The target was a bacterial DUF503 family protein.

Target sequence: MVFSLGRIALYLREKPPSLKEKRRVVKSLKDRIRARFNVSISEVDNQDLRHRATLGIALVCSDRKQAQTISDRIVEFIREAKKVEIIEHDFIIENY

Starting binder sequence: MIQKILARIYNEAGNLSPDEKAEFIIEQALQVKKNPESLSREDRIEILRLLLELAEELERENPDSESAPIYAVMKEVIERMLKRLEQ

Structure prediction before any mutation:
Amino acid sequence: MVFSLGRIALYLREKPPSLKEKRRVVKSLKDRIRARFNVSISEVDNQDLRHRATLGIALVCSDRKQAQTISDRIVEFIREAKKVEIIEHDFIIENY
Amino acid sequence: MIQKILARIYNEAGNLSPDEKAEFIIEQALQVKKNPESLSREDRIEILRLLLELAEELERENPDSESAPIYAVMKEVIERMLKRLEQ
């Protein structure tokens, strides 16, 4: 059993006019990630900032290669999103 | 000097909301993993034990959080990092 725990710090390229609009952008991104990947995802920092969001991501896989592949694909998926830019991302992968 | 690091971690975590605390714990665990030469093995173990305590408390106190699955994986990851160092 392999765990992957990640954080992805995001910058919103066009500062939303309100926190409500920022939360809609972030929710849309989270929902799209959940639709494509079997992962747990939440905003874990910067909830009160219109131009920043930090996502926490957790997943469980059968092997390290799969955990790394899924983690990399999530990052690539986010890079393709037009409204956000990744400032920093890191994943910790630990196996049983 | 390890005592100052532990006190800083404890104090910073105490002022954070649950999700902010989770982010802080992840970031501290990443620093331990990325910079193994900056700290002794014993110091890394002590830091991870504190982080595990914080993660366990966070999971225990927030069972209904949207982030609860993240808290659970965070705890498991830190436990395994510790197990690896203590061998």
């Amino acid at each position: 059993m392999v765990f992957s725990l990640g954080r992805i710090a995001l910058y919103l390229r066009e500062k939303p006019p309100s926190l409500k609009e920022k939360r809609r952008v972030v929710k849309s991104l989270k929902d799209r990630i959940r639709a494509r990947f079997n992962v747990s995802i939440s905003e874990v920092d910067n909830q009160d900032l219109r131009h920043r969001a930090t996502l926490g991501i957790a997943l469980v896989c059968s092997d390290r290669k799969q955990a790394q592949t899924i983690s990399d694909r999530i990052v690539e998926f986010i890079r393709e999103a037009k409204k956000v830019e990744i400032i920093e991302h890191d994943f910790i992968i630990e196996n049983y | 000097m390890i005592q100052k690091i532990l006190a800083r971690i404890y104090n910073e975590a105490g002022n954070l909301s649950p999700d902010e605390k989770a982010e802080f714990i992840i970031e501290q665990a990443l620093q331990v993993k990325k910079n193994p030469e900056s700290l002794s093995r014993e110091d890394r173990i002590e830091i991870l034990r504190l982080l595990l305590e914080l993660a366990e408390e966070l999971e225990r106190e927030n069972p209904d959080s949207e982030s609860a699955p993240i808290y659970a994986v965070m705890k498991e990851v830190i436990e395994r990092m510790l197990k690896r160092l203590e061998q």

All structures and binding effects described here were computational predictions, not experimental measurements.

With E66T swapped in, the binder ended up weaker in the prediction. E66, in a binder loop, had formed salt bridges with target K30 and R34, which a short, neutral threonine could not reproduce. That loss may have mattered in this design, but the complex could not be modelled reliably and the cause remained open. The starting sequence stayed the baseline.

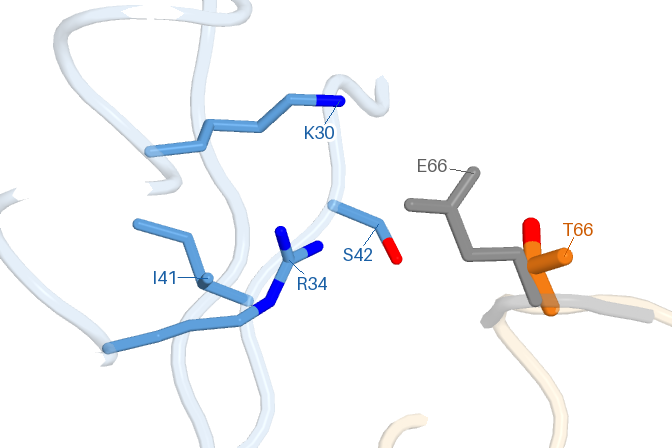
E66T near target K30, R34, I41 and S42, with the old side chain in gray, the new one in orange and target residues in blue. Dashes in these pictures mark polar contacts in a single prediction; the discussion ignores those that don't recur across predictions.

Given F24L, the model expected improved binding. Neither phenylalanine nor leucine at this position in binder helix 2 made lasting contact with the target, so the contacts did not explain the gain. An indirect effect on the binder's own packing was possible. This design became the baseline.

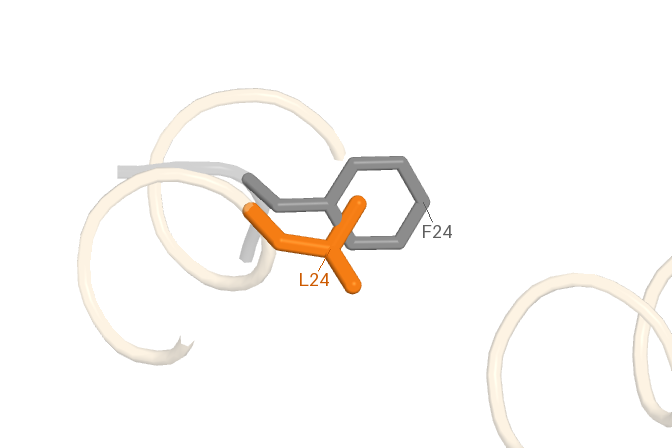
F24L, with no target residue close enough to be drawn.

For R84K, the computed binding was essentially unaltered. Arginine in binder helix 4 had formed a salt bridge with target E94, and lysine did the same, suggesting that either long, positive side chain could serve. The baseline kept R84.

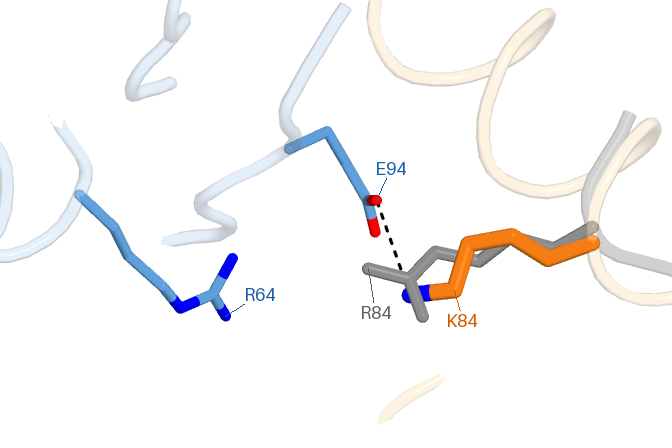
R84K beside target R64 and E94.

Carrying M81R, the binder was predicted to be far weaker than the baseline. M81, in helix 4, had rested against target I92 and E94, whereas the arginine design could not be placed with confidence. A charged group was probably a poor substitute for methionine beside the nonpolar I92, even with an acidic residue nearby. The replacement was dropped.

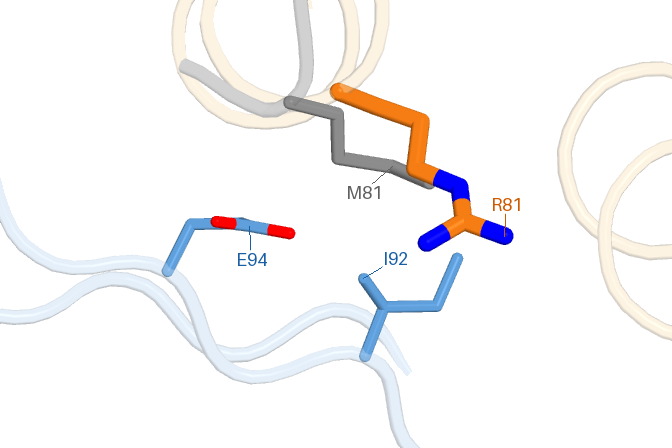
M81R beside target I92 and E94.

With I26Q and S67A included, the binder was expected to underperform the baseline by a wide margin. I26, in helix 2, had lain against target L5 and R7, and S67, in helix 4, had hydrogen-bonded to target S42. Glutamine brought a polar amide to a hydrophobic contact, while alanine removed the hydroxyl. No dependable pose emerged, and either replacement could have been responsible. Neither was kept.

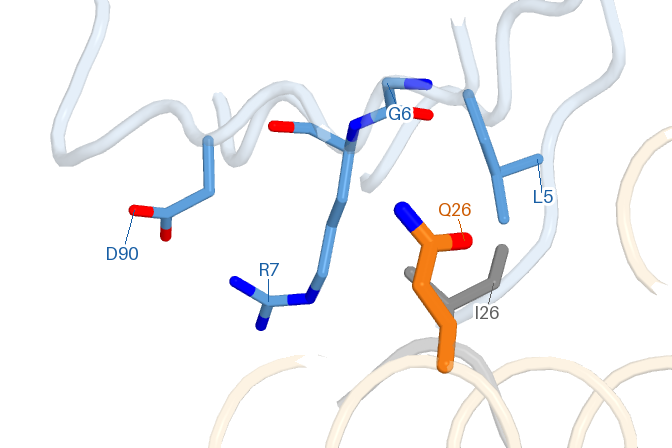
I26Q among target L5, G6, R7 and D90.

Swapping in E66N left a weaker predicted binder. In the baseline, the loop glutamate paired with target R34, but asparagine held no persistent contact with the target. As with threonine, the lost charge pair may have contributed, although neither design established that an acid was required here. E66 was retained.

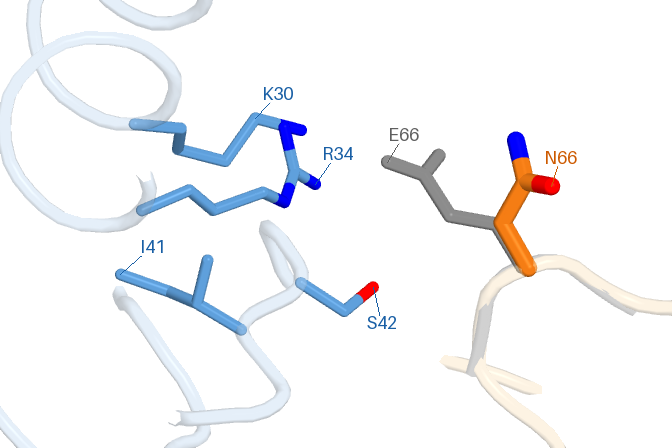
E66N near target K30, R34, I41 and S42.

Given L30M, the model expected no real change in binding. Leucine in binder helix 2 had contacted target D90 and I92, and the longer, flexible methionine also reached G6, R7 and F91. Both nonpolar side chains apparently suited the site, and the wider reach brought no evident benefit. The baseline kept L30.

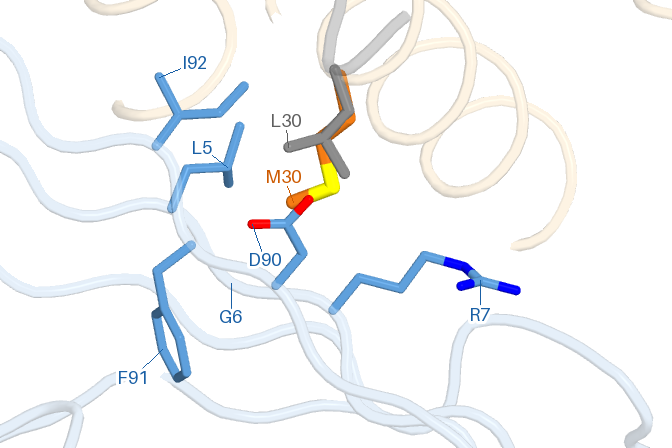
L30M among target L5, G6, R7, D90, F91 and I92.

The calculation for K33M with K34S gave much weaker binding. In binder helix 2, K33 had leaned on target I92 while lying near the like-charged R64, and K34 had formed a salt bridge with target D90. Methionine removed the possible repulsion, but serine gave up the charge pair. The resulting pose was uncertain, and the two effects could not be separated. Both lysines stayed.

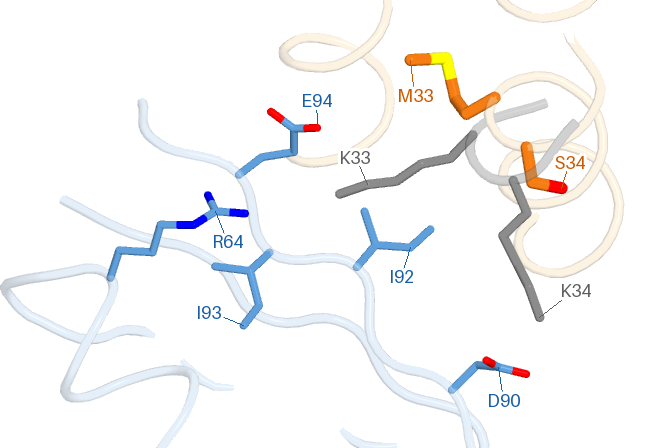
K33M and K34S, laid onto the earlier design's pose, near target R64, D90, I92 and E94.

Carrying L30R and K33M, the binder was probably far weaker than the baseline. Binder L30 had covered target D90 and I92, and K33 had also touched I92; the new design had no trustworthy placement. Arginine may have been too polar for a site that accepted leucine and methionine. However, K33M was common to this design and the previous one and was never tested alone, so it was also a suspect. The pair was discarded.

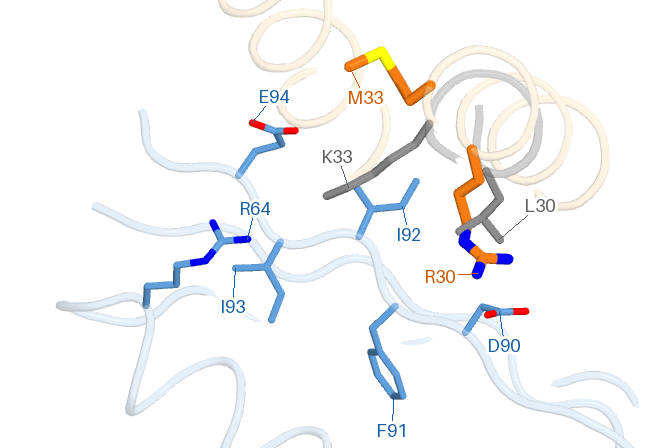
L30R and K33M, laid onto the earlier design's pose, near target R64, D90, F91 and I92.

With V77A included, the binder was predicted to fall far short of the baseline. V77, in helix 4, had fitted against L5 and I92 on the target's strands. Alanine, two methyl groups smaller, probably left this hydrophobic patch underfilled, and no reliable complex was obtained. Valine was retained.

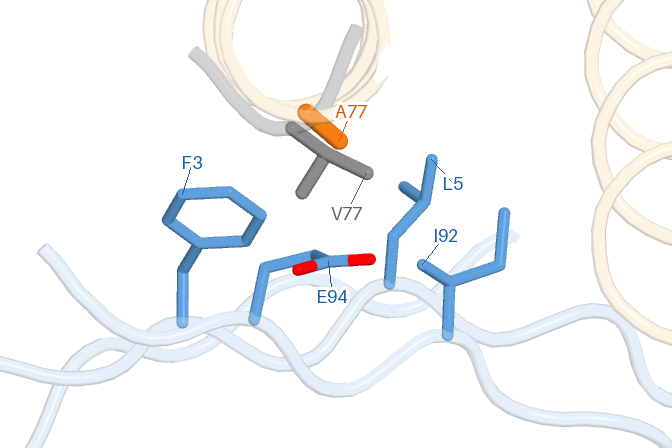
V77A beside target F3, L5, I92 and E94.

Once M81K and R84K were swapped in, the modelled binder ended up much weaker. Binder M81 had contacted target I92 and E94, and R84 had paired with E94; with two lysines, the binding arrangement was uncertain. Because R84K alone had been neutral on the same baseline, the likelier cause was M81K, which, like M81R, put a charge beside I92. Neither replacement was carried forward.

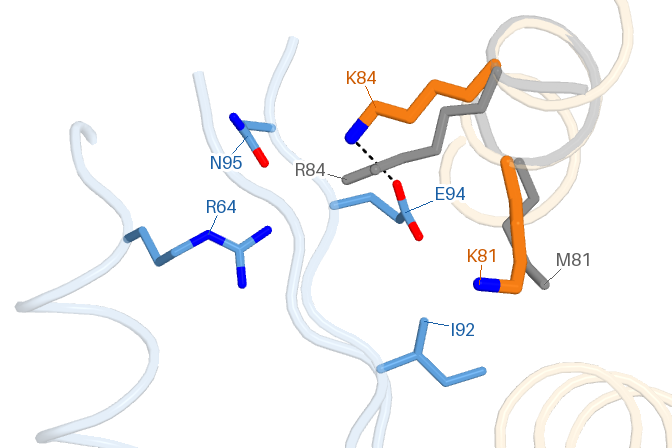
M81K and R84K near target R64, I92, E94 and N95.

Given E23N and E76P, the model expected greatly improved binding. E23, in binder helix 2, had formed a salt bridge with target R7 but sat close to the like-charged D45. Neutral asparagine hydrogen-bonded to both and kept the contact with target V44, plausibly relieving repulsion while still satisfying its polar neighbours.

In helix 4, E76 had touched target F3, whereas proline met both F3 and Y96. Proline often strains a helix, but its nonpolar ring can sit well against aromatic side chains. Elsewhere, binder E20 gained a backbone-to-backbone hydrogen bond with target V44, and L30 reached target R7. Binder K33 hydrogen-bonded to the backbone of target F91 and no longer lay near R64. Neither replacement could be credited alone, and both joined F24L in the new baseline.

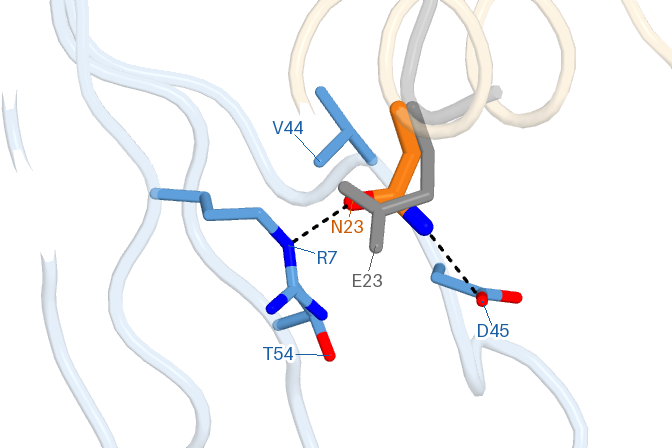
E23N among target R7, V44, D45 and T54.

For I78F, the computed binding stayed about the same. Isoleucine in binder helix 4 had made no consistent target contact, while the larger phenylalanine reached target L5. The salt bridge to target D90 also passed from binder K34 to K33. These changes brought no apparent net gain, and I78 stayed.

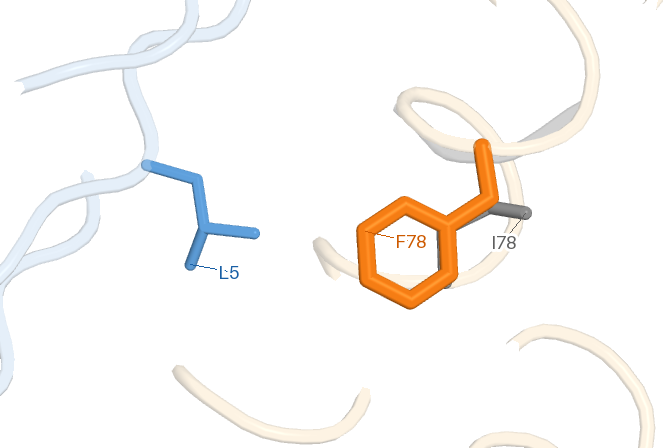
I78F beside target L5.

Carrying E79K and M81R, the binder was predicted to be weaker than the baseline. In helix 4, E79 had hydrogen-bonded to target Y96, which lysine only grazed. R81 formed a salt bridge with target E94 but lost methionine's contact with I92. Binder K33 also left I92, V77 left target F3, and R80 lost its hydrogen bond to the backbone of target N95. The result fitted a preference for a nonpolar residue at 81, though E79K may have contributed. Both were dropped.

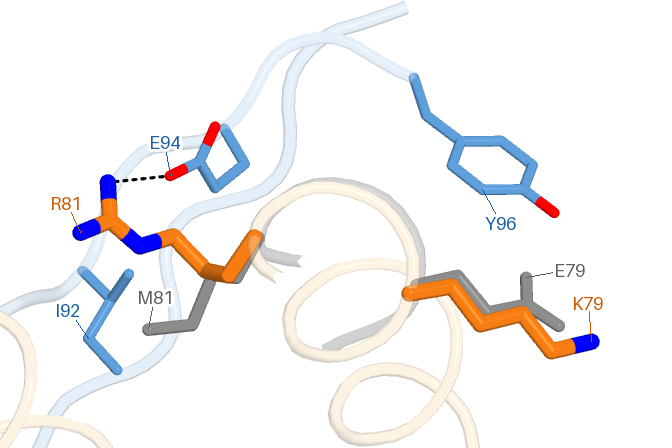
M81R and E79K near target I92, E94 and Y96.

With A22T and E27Q included, the binder was expected to track the baseline closely. In helix 2, threonine reached target V44, where alanine had made no regular contact, and glutamine settled against target R7, which glutamate had only brushed. Binder D19 gained a hydrogen bond to target Q47, while K33 lost its bond to the backbone of target F91. The gains and the loss may have offset each other, and the baseline was unchanged.

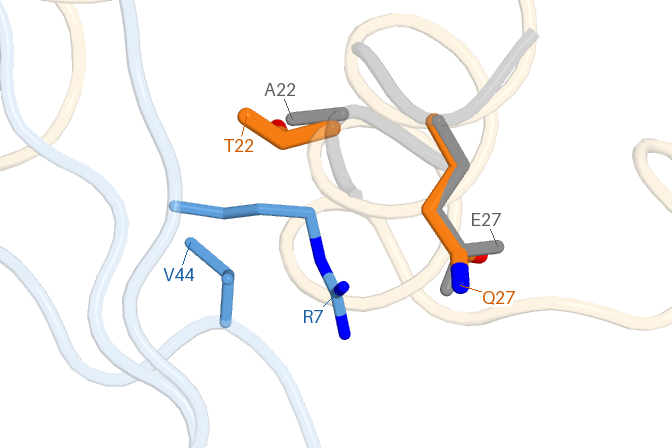
E27Q and A22T beside target R7 and V44.

Swapping in A29P and V73T produced a far weaker predicted binder, and the pose shifted. A29, in helix 2, had scarcely met target I92, whereas proline lay against target L5. V73, in helix 4, had contacted target F3, L5 and A58; threonine kept only A58 and hydrogen-bonded to target S40. New contacts formed elsewhere, but binder D19 and E20 lost their hold on target V44. Proline may have distorted its helix, or the hydroxyl may have disfavored the hydrophobic patch. Neither replacement was kept.

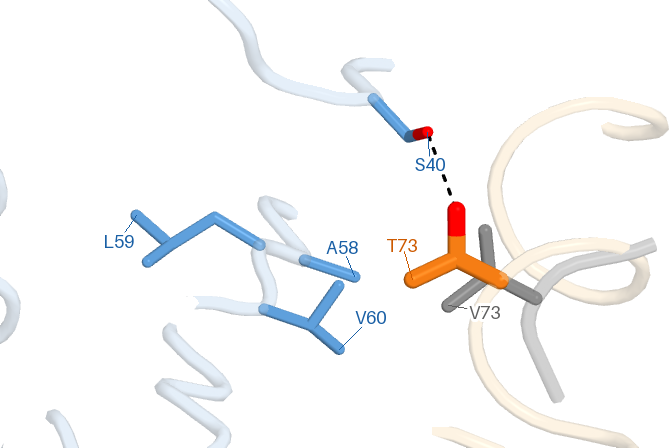
V73T near target S40, A58, L59 and V60, with the old binder laid onto the new pose.

Given E66K and E79D, the model expected essentially unaltered binding. In the binder loop, lysine gave up glutamate's salt bridge with target R34 and only skimmed S42. In helix 4, the shorter aspartate lost the hydrogen bond to target Y96, and binder K34 also lost its pairing with target D90. These polar links appeared dispensable in this design, so loss of the R34 salt bridge was at best a partial explanation for E66T and E66N. The baseline stood.

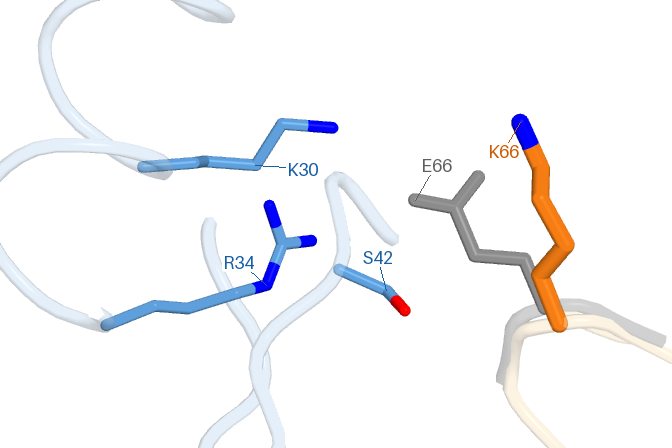
E66K near target K30, R34 and S42.

The best design overall carried E23N, F24L and E76P, and was predicted to bind far better than the starting binder.

Final binder sequence: MIQKILARIYNEAGNLSPDEKANLIIEQALQVKKNPESLSREDRIEILRLLLELAEELERENPDSESAPIYAVMKPVIERMLKRLEQ

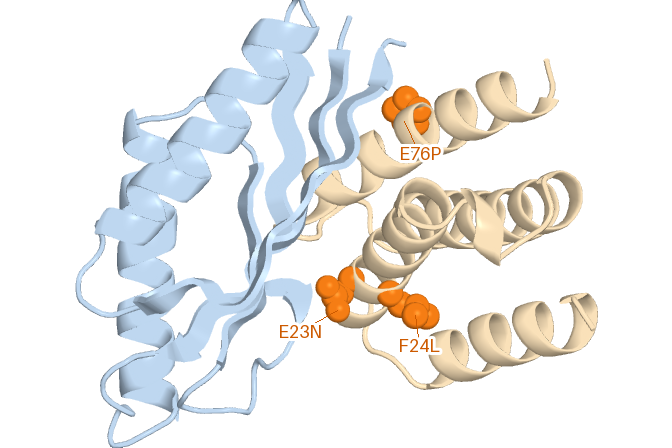
The final complex, with the target in pale blue, the binder in pale orange and side chains that differ from the start as orange spheres.

For this target, the predictions favored nonpolar side chains from binder helices 2 and 4 covering the strand surface around target F3, L5, A58 and I92. Binder I26, L30, I70, V73, M74, V77 and M81 supplied that cover. The evidence was clearest for valine over alanine at 77 and methionine over a positive residue at 81, while position 30 accepted leucine or methionine. Away from the contacts, leucine was favored over phenylalanine at 24.

Around this core, the predictions favored neutral N23, hydrogen-bonding to target R7 and D45, together with P76 against target F3 and Y96. Arginine or lysine at binder position 84 paired with target E94. Binder K33 and S67 supplied further hydrogen bonds, though neither was tested alone. Threonine and asparagine were disfavored at binder position 66, yet lysine was tolerated alongside E79D on the later baseline. The designs to avoid were chiefly those that shrank the hydrophobic core, put polar or charged groups into it, or removed K33 together with a neighbouring contact. Additional contacts did not by themselves ensure better predicted binding.